The target is a YpoC family protein from Neobacillus, with this sequence: MNNRGEAVAAILAEWEGIQKQLAPLFRARDSKNTKKWMERGINLYLQFLYLTNHETYPPINRKRYDQFLFKPVNLEERIEFIKSRPEFYPSYRQLTELMNEQEKQFAKSNIKKKSSRQ

The parent sequence, a 94-residue minibinder, starts out as: MSEELSEEELIEKFEKLMEEFSEDEVIEALSEIFAALYPPYKGINWKKEGPSADQLAKLYIKLVGGRQMGLIAFKDQLEYVREFGPSEEEEEEE

Folding the sequences together gives this model.
């Protein structure tokens, strides 16, 4: 039925696993390990963004954020905030919000694009 | 980034938010924010000796400059401190 739907489910499951790893790291203020898991989460969000917009990840040529049709509002500012300070708890909160918003954008992309096997 | 709070609105939101948290929670949250966002402040231990919560908040407000993300980060950090507790400091024992 819907390989993109299965890919999204896998992304969300992996994100849940990353969140479970991050919780004790934030409690312990373990900056080094928090940064490592946050970087994996950021990469996972980018996979989701590209998947939602029918783009290959990793890309041959990185797209500017304004080139994506299905993306959260203020994506560039928010993702740069996260990337600049991955061990910062508000960065984690923003990443969590981006993941949630991207799921909604994915739903929008399915309505607009219609499931096509072409 | 296109939406900014007026300085008066930002001050009011900070004051309202700070009423919901203890002075120790505010100091801890701002100390961690300064360490994360402003490297010149990273080595300063605000939690044991330093400015009051109000003084730290006033400094942070000046650095935020009306940006809504600064208020959001402060709120998130306060909730983090409340949910996960303050940093545990190692004590040296002989």
């Amino acid at each position: 039925m819907n390989n993109r739907g299965e890919a999204v489910a896998a992304i969300l499951a992996e994100w849940e696993g990353i969140q479970k790893q991050l919780a004790p790291l934030f409690r312990a203020r373990d900056s080094k390990n928090t940064k490592k898991w946050m970087e994996r989460g950021i990469n996972l969000y980018l996979q989701f963004l590209y998947l939602t917009n029918h783009e290959t990840y990793p890309p041959i040529n990185r797209k500017r954020y304004d080139q994506f049709l299905f993306k959260p509002v203020n994506l560039e500012e928010r993702i740069e905030f996260i990337k600049s300070r991955p061990e910062f708890y508000p960065s984690y909160r923003q990443l969590t919000e981006l993941m949630n918003e991207q799921e909604k954008q994915f739903a929008k992309s399915n309505i607009k694009k219609k499931s096509s096997r072409q | 980034m296109s939406e900014e709070l007026s300085e008066e609105e930002l001050i009011e939101k900070f004051e309202k938010l700070m009423e919901e948290f203890s002075e120790d929670e505010v100091i801890e949250a701002l100390s961690e924010i300064f360490a994360a966002l402003y490297p010149p402040y990273k080595g300063i231990n605000w939690k044991k000796e330093g400015p009051s919560a109000d003084q730290l908040a006033k400094l942070y407000i000046k650095l935020v400059g009306g940006r809504q993300m600064g208020l959001i980060a402060f709120k998130d950090q306060l909730e983090y401190v409340r949910e996960f507790g303050p940093s545990e400091e190692e004590e040296e024992e002989e």

Every structure and every binding effect described here comes from computation; none has been measured.

## E32W

Glu32 lies on the binder's second helix, where it forms a salt bridge with the target's Arg29. The edit replaces this acidic side chain with the large, uncharged aromatic of Trp. Introduce E32W and what you get is a predicted decline in binding, so the parent sequence keeps Glu32. The model gives no dependable placement for Trp32, so its contacts cannot be read. The likely reason is charge: Trp cannot form a salt bridge with Arg29, and its added bulk does not appear to make up for that.

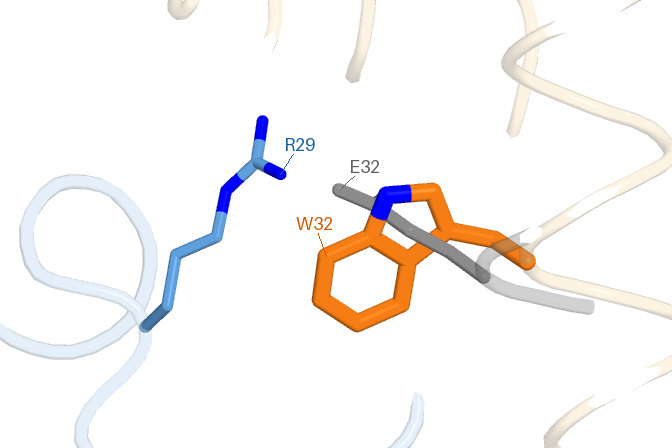
Close-up of E32W, with the old side chain in gray, the new one in orange and the target's Arg29 in blue. Here and below, any dashes link polar atoms that lie close in one sampled model; the text follows the consensus of the predictions, so the two can differ.

## I72Y

Ile72 sits on the binder's fourth helix, at the margin of the interface, where it only grazes the target's Gln94. The edit exchanges a branched aliphatic side chain for a larger aromatic one with a hydroxyl group. The entry for I72Y lists its predicted effect on binding as null, and the parent sequence is unchanged. Tyr72 makes the same marginal contact with Gln94 that Ile72 does. A side chain that takes so little part in the interface probably has little influence on it, even when its size and polarity change.

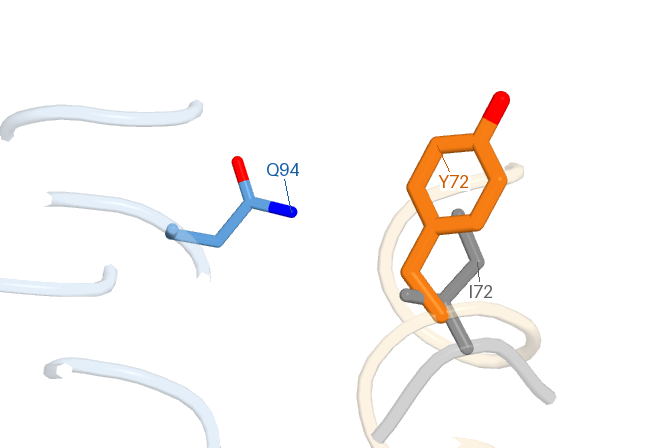
Close-up of I72Y beside the target's Gln94.

## D76E/F84Q/G85S

This mutant carries three edits near the end of the binder. On helix 4, Asp76 packs against the target's Pro90 and Arg93, and Phe84 packs against Arg27. In the loop that follows, Gly85 makes a hydrogen bond to Arg29 through its own backbone. D76E lengthens an acidic side chain, F84Q replaces an aromatic ring with a polar amide, and G85S adds a small hydroxyl-bearing side chain.

The predicted grip of the D76E/F84Q/G85S variant on the target loosens greatly, and none of the edits is kept. No trustworthy pose emerges for the three new residues. The loss of the aromatic ring at 84 is one plausible cause, but with three edits made together the blame cannot be assigned.

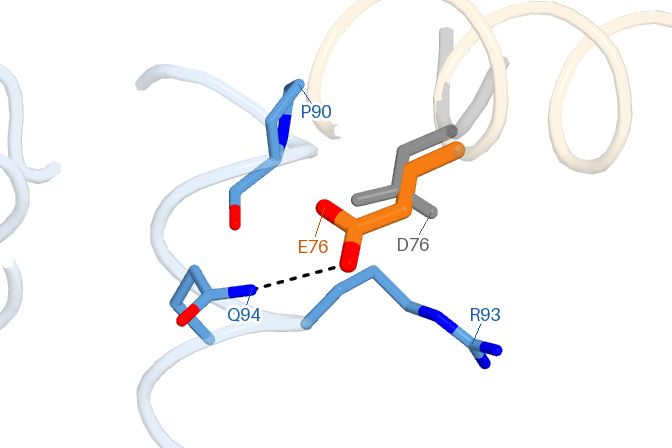
Close-up of D76E from the triple mutant, with the target's Pro90, Arg93 and Gln94.

## Y80M

Tyr80, on helix 4, has several roles in the parent sequence. Its side chain hydrogen-bonds to the backbone of the target's Phe26 and also to Arg29, and it packs against Phe26, Arg29 and Tyr89. The edit puts a flexible, nonpolar Met in its place.

I'd call Y80M neutral for binding the target, as far as the prediction goes, and the parent sequence retains Tyr80. Met80 still packs against Phe26, Arg29 and Tyr89, but both hydrogen bonds are gone. The preserved nonpolar contact may be what matters most here, with the hydrogen bonds adding little to the predicted binding.

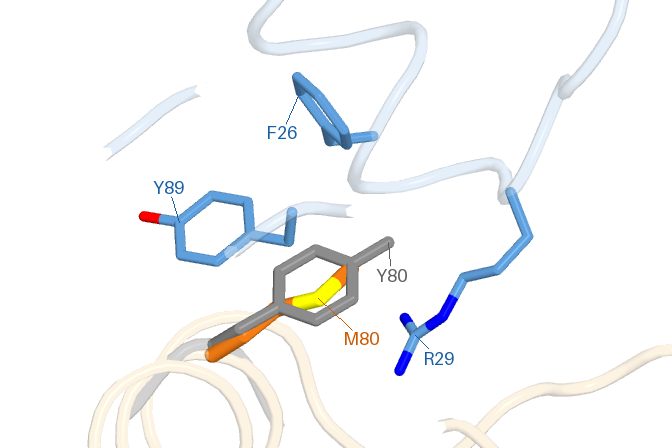
Close-up of Y80M among the target's Phe26, Arg29 and Tyr89.

## E32D/Y80M/V81F

Here Y80M appears again, joined by two other edits. Glu32 holds its salt bridge with the target's Arg29, Tyr80 has the hydrogen bonds and packing just described, and Val81, its neighbor on helix 4, merely skims Arg29. E32D shortens the acidic side chain while keeping its charge, and V81F introduces a much larger aromatic.

Introduce E32D/Y80M/V81F and what you get is a large predicted decline in binding; the parent sequence stands. The new side chains have no reliable modelled positions. Since Y80M alone is predicted to be neutral, the trouble probably comes from E32D, V81F or the combination, and nothing here separates those possibilities.

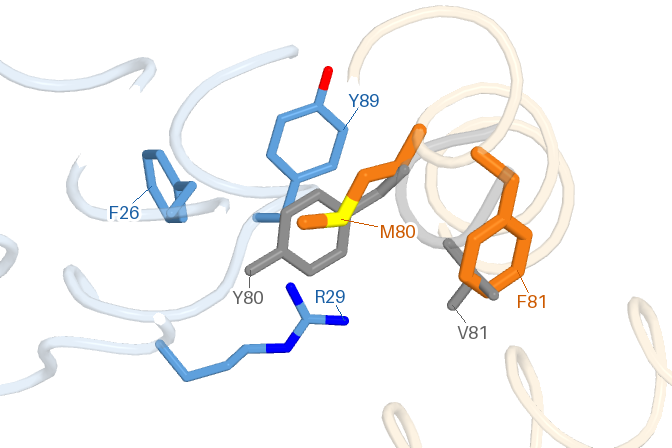
Close-up of Y80M and V81F with the target's Phe26, Arg29 and Tyr89.

## F84W

Phe84 lies near the end of helix 4 and packs against the target's Arg27. The edit keeps an aromatic side chain but makes it larger, exchanging the single ring of Phe for the double ring of Trp. The entry for F84W lists its predicted effect on binding as unfavorable, and Phe84 stays in the parent sequence. Trp84 still packs against Arg27, so the listed contact does not explain the decline. The extra size of Trp may simply suit this site less well than Phe does.

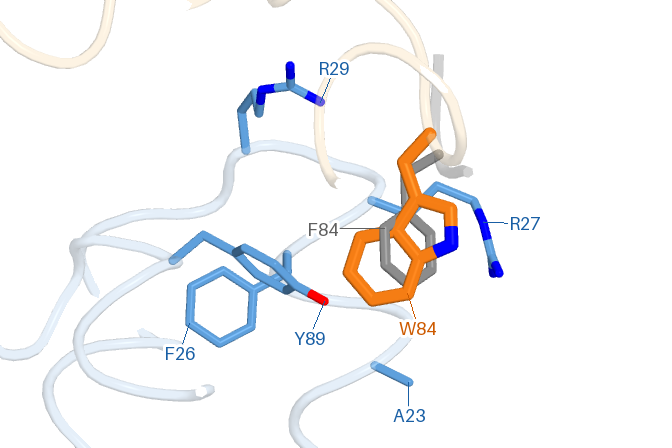
Close-up of F84W near the target's Ala23, Phe26, Arg27, Arg29 and Tyr89.

## P40K

Pro40 is in the loop after helix 2 and has no steady contact with the target. The edit replaces a rigid, nonpolar residue with a long, positively charged one. The predicted grip of the P40K variant on the target tightens, and the parent sequence now carries Lys40. Yet Lys40 has no steady contact with the target either. The contacts therefore leave the gain unexplained, and any effect would have to be indirect.

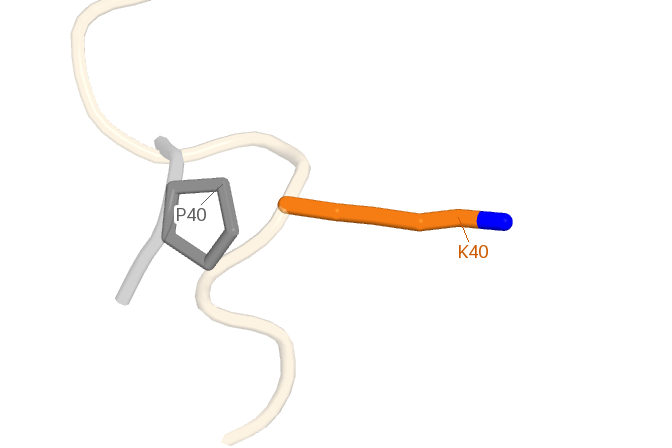
Close-up of P40K, where no target residue is close enough to be drawn.

## Q77R

Gln77, on helix 4, packs against the target's Pro90 with an uncharged, polar side chain. The edit substitutes the longer, positively charged Arg. I'd call Q77R a clear loser for binding the target, judging by the large predicted loss, and the parent sequence keeps Gln77. Arg77 has no confidently modelled position. A likely problem is charge: the target already presents Arg93 close to Pro90, and a second positive charge in this neighborhood is expected to be unwelcome.

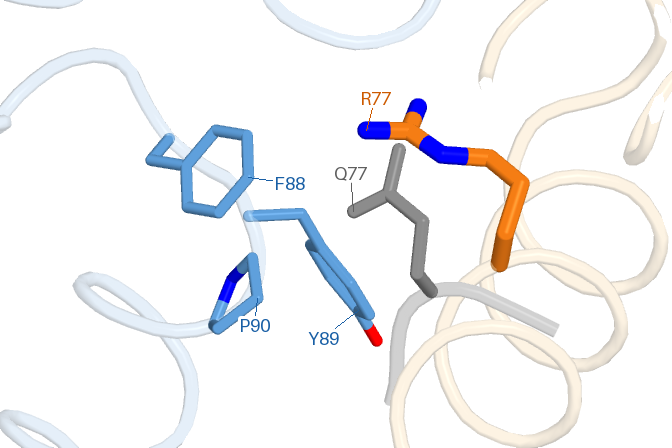
Close-up of Q77R facing the target's Phe88, Tyr89 and Pro90.

## M69L

Met69 sits toward the start of helix 4, packed against the target's Phe81 and Gln94. The edit trades its long, flexible side chain for the shorter, branched one of Leu, and both are nonpolar. Introduce M69L and what you get is a predicted improvement in binding, so Leu69 joins Lys40 in the parent sequence. Leu69 keeps the contacts with Phe81 and Gln94 and adds one with Glu77. A compact nonpolar side chain seems well suited to this spot, perhaps because Leu has less flexibility to give up on binding than Met.

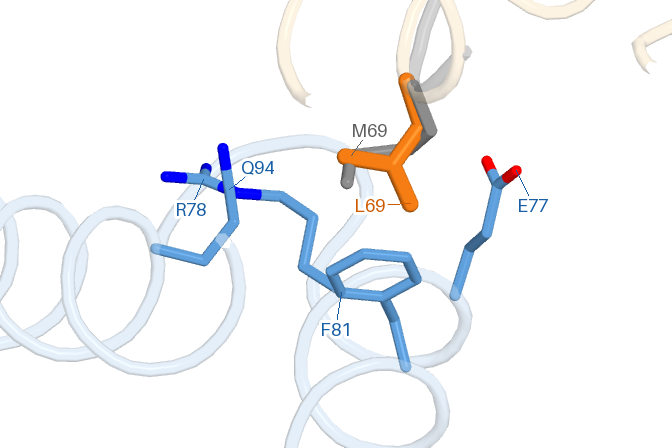
Close-up of M69L with the target's Glu77, Arg78, Phe81 and Gln94.

## E7K

Glu7 is on the binder's first helix, away from the interface, with no steady contact to the target. The edit reverses its charge from negative to positive. The entry for E7K lists its predicted effect on binding as null, and the parent sequence does not take it up. Lys7 makes no steady contact either. Away from the target's surface, even a reversal of charge seems to have little effect here.

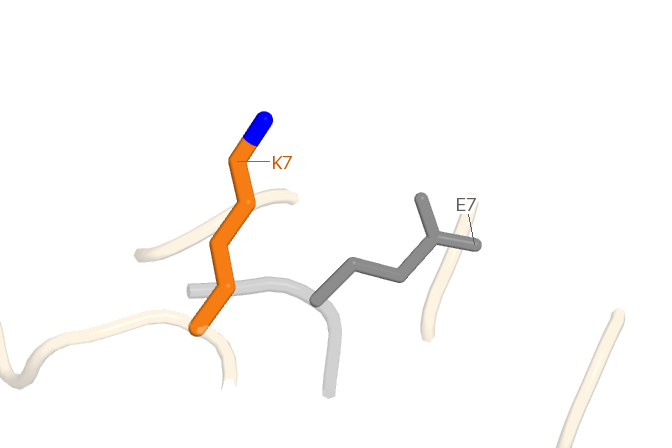
Close-up of E7K, with no target residue near enough to be drawn.

## M1S/E4K/E88P

These three edits fall near the two ends of the chain. Met1, Glu4 and Glu88 all lie in loops, and none has a steady contact with the target. M1S brings in a small polar residue, E4K reverses a charge, and E88P swaps an acidic side chain for a compact, rigid, nonpolar one.

The predicted grip of the M1S/E4K/E88P variant on the target tightens, and all three edits enter the parent sequence. Pro88 now packs against Arg29, Ser1 lightly brushes Val73, and Lys4 remains without steady contact. Elsewhere, Leu69 gains packing against Arg78. The new contact of Pro88 is a plausible contributor, but the edits were made together and none can be credited alone.

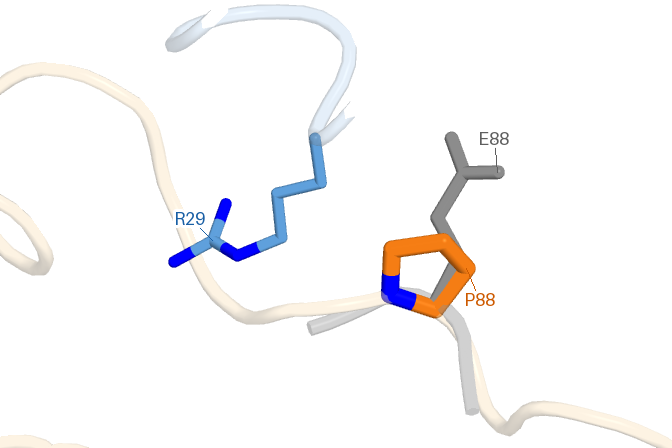
Close-up of E88P next to the target's Arg29.

## V26I

Val26 is on helix 2 and has no steady contact with the target. The edit makes a small change, lengthening one branched aliphatic side chain into another. I'd call V26I neutral for binding the target on the computed evidence, and the parent sequence keeps Val26. Ile26 has no steady contact with the target either. Such a similar side chain, placed away from the interface, would be expected to change little.

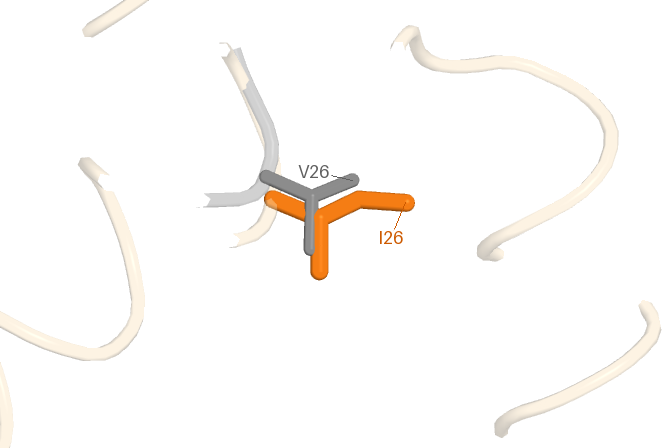
Close-up of V26I, a position with no target residue close enough to be drawn.

## L69F

Leu69 now packs against four target residues: Glu77, Arg78, Phe81 and Gln94. The edit keeps the position nonpolar but replaces the compact aliphatic side chain with a larger aromatic ring. Introduce L69F and what you get is a large predicted decline in binding, so Leu69 remains.

Phe69 holds on to Phe81 alone. The binder's Gln77 also loses its packing against Pro90. Two hydrogen bonds appear, one from the backbone of Ser1 to Asn74 and one between Tyr80 and Arg29, but they do not rescue the prediction. The bulk of the ring is the likely fault, since the smaller Leu makes broader contact.

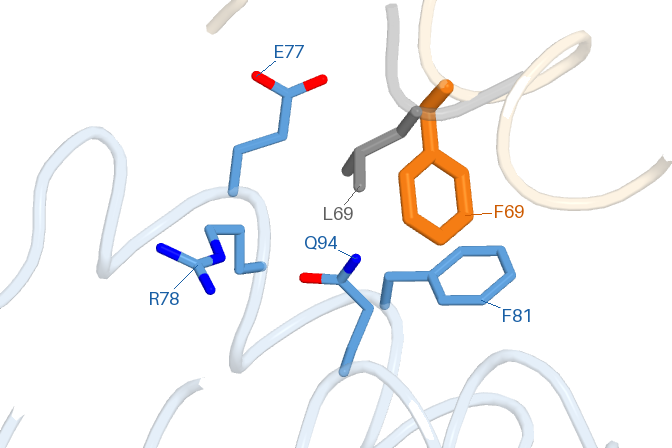
Close-up of L69F with the target's Glu77, Arg78, Phe81 and Gln94.

## L37N

Leu37, on helix 2, packs against the target's Phe88. The edit exchanges a nonpolar side chain for a polar amide. The entry for L37N lists its predicted effect on binding as null, and the parent sequence keeps Leu37. Asn37 packs against both Arg85 and Phe88, and it hydrogen-bonds to Arg85 through its side chain and through its backbone. These polar contacts may offset the nonpolar character lost with Leu.

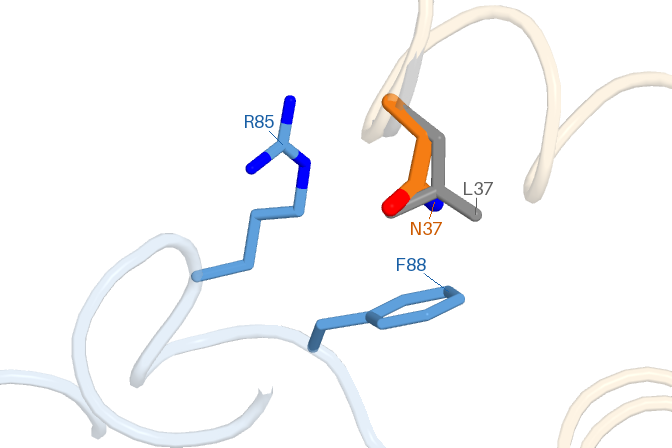
Close-up of L37N between the target's Arg85 and Phe88.

## I33T/D76S/P86L

In the parent sequence, Ile33 on helix 2 packs against the target's Phe88. Asp76 on helix 4 packs against Pro90 and Arg93 and now also forms a salt bridge with Arg93. Pro86, in the loop near the end of the chain, scarcely meets Arg29. I33T makes a nonpolar side chain smaller and more polar, D76S removes a negative charge, and P86L replaces a rigid residue with a flexible aliphatic one.

The predicted grip of the I33T/D76S/P86L variant on the target loosens greatly, and the parent sequence is unaltered. Thr33 just grazes Phe88, Ser76 keeps its packing but not the salt bridge, and Leu86 touches Arg29 as slightly as Pro86 did. Ala36 loses its packing against Phe88 and its backbone hydrogen bond to Arg85, and Leu69 loses Gln94. New packing of Val64 on Phe81 and Phe88, and a Tyr80 hydrogen bond to Arg29, do not compensate. The lost charge and the weaker nonpolar contact are both suspects, but the edits are not separated.

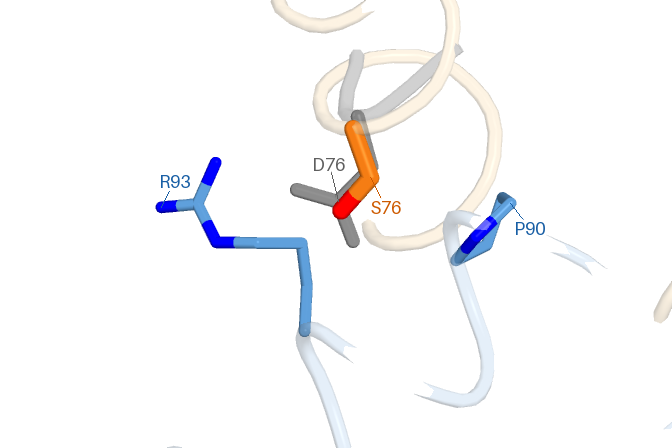
Close-up of D76S from the triple mutant, with the target's Pro90 and Arg93.

## F84Q

Phe84 again starts out packed against the target's Arg27. This time the edit removes the aromatic ring and installs a polar amide. I'd call F84Q a loser for binding the target, and by a large predicted margin, so Phe84 stays. Gln84 still packs against Arg27, while the binder's Leu37 loses its packing against Phe88. With F84W also predicted to be worse, though less severely, the site appears to favor a nonpolar aromatic of Phe's size.

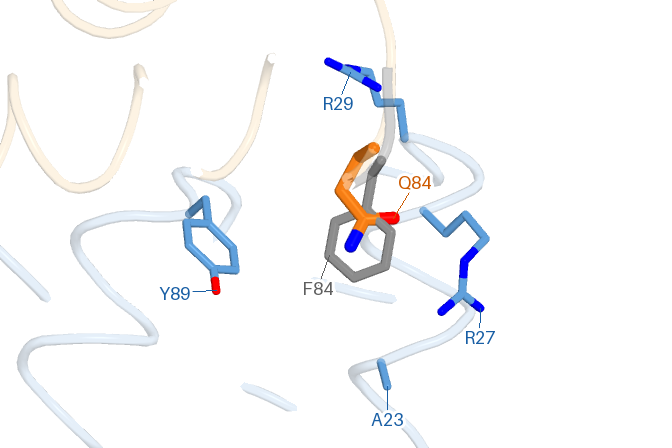
Close-up of F84Q with the target's Ala23, Arg27, Arg29 and Tyr89.

## E32D/L37N/D76S

Glu32 forms its salt bridge with the target's Arg29, Leu37 packs against Phe88, and Asp76 packs against Pro90 and Arg93 while pairing its charge with Arg93. E32D shortens an acid, L37N makes a nonpolar position polar, and D76S removes a charge.

Introduce E32D/L37N/D76S and what you get is a large predicted decline in binding; the parent sequence is retained. Asp32 preserves the salt bridge with Arg29. Asn37 has only slight contact with Phe81, Arg85 and Phe88, and Ser76 keeps its packing but loses the salt bridge with Arg93. Ser87 also comes away from Arg29. Because L37N alone is predicted to be neutral, the missing charge at 76 is a reasonable suspect, though this mutant does not isolate it.

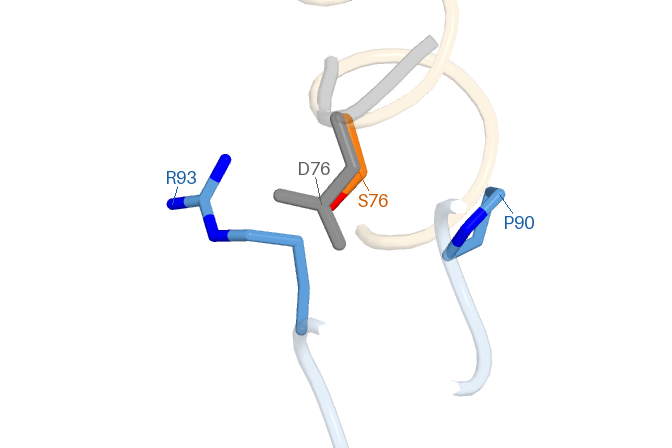
Close-up of D76S from this triple mutant, beside the target's Pro90 and Arg93.

## D76T

Asp76 is now edited alone. It packs against the target's Pro90 and Arg93 and forms a salt bridge with Arg93. Thr is of similar size but carries no charge. The entry for D76T lists its predicted effect on binding as strongly unfavorable, and the parent sequence keeps Asp76. Thr76 packs against Pro90 and Arg93 and adds Tyr89, while Tyr80 gains a hydrogen bond to Arg29. What disappears is the salt bridge, so the lost negative charge is the likely reason.

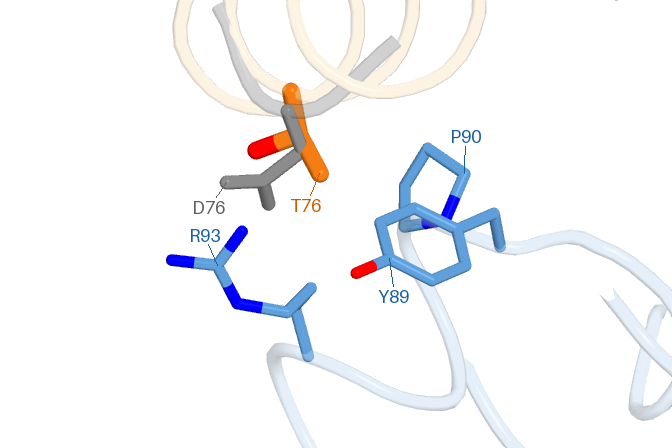
Close-up of D76T with the target's Tyr89, Pro90 and Arg93.

## The best design

The best design is the parent sequence as it now stands, carrying P40K, M69L, M1S, E4K and E88P. Its predicted binding is far better than that of the starting design. Its sequence is: SSEKLSEEELIEKFEKLMEEFSEDEVIEALSEIFAALYPKYKGINWKKEGPSADQLAKLYIKLVGGRQLGLIAFKDQLEYVREFGPSPEEEEEE

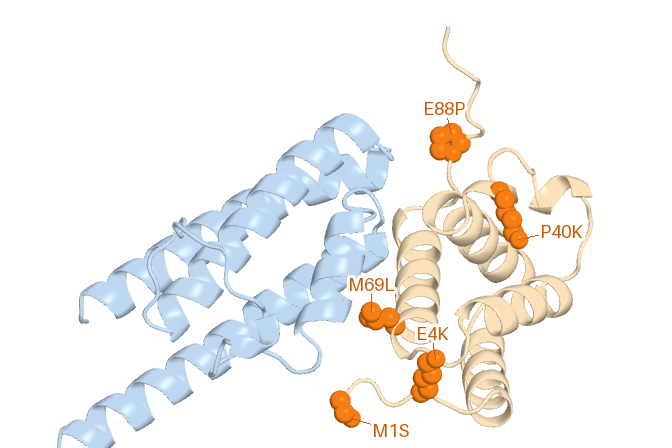
The whole final complex, with the target in pale blue, the binder in pale orange and the side chains that differ from the start as orange spheres.

## What this target wants from a binder

The predictions favor a binder that meets the target's arginines with acids and its nonpolar patches with side chains of the right size. Position 76 is the clearest case for charge: Asp pairs with Arg93, and Thr, which keeps the packing but not the charge, is predicted to be far worse. At position 32, Glu pairs with Arg29 and Trp is unfavorable; Asp can keep that salt bridge, but it appears only in combinations that fail. Glu79 also pairs with Arg93 in the final model, though no edit tests it.

Position 69 favors Leu over Met, and both over the bulkier Phe. Position 84 favors Phe over Trp and, more strongly, over Gln. Position 77 should avoid the positive charge of Arg. Ile33 and Ala36 supply packing against Phe88, but their own importance is not isolated. Positions 37 and 80 are more tolerant: Asn and Met, respectively, are predicted to be neutral there when introduced alone.

Near the end of the chain, Pro88 adds packing against Arg29, but its benefit cannot be separated from that of M1S and E4K. Away from the interface, most single edits change little. P40K is the exception, and its predicted gain has no explanation in the contacts.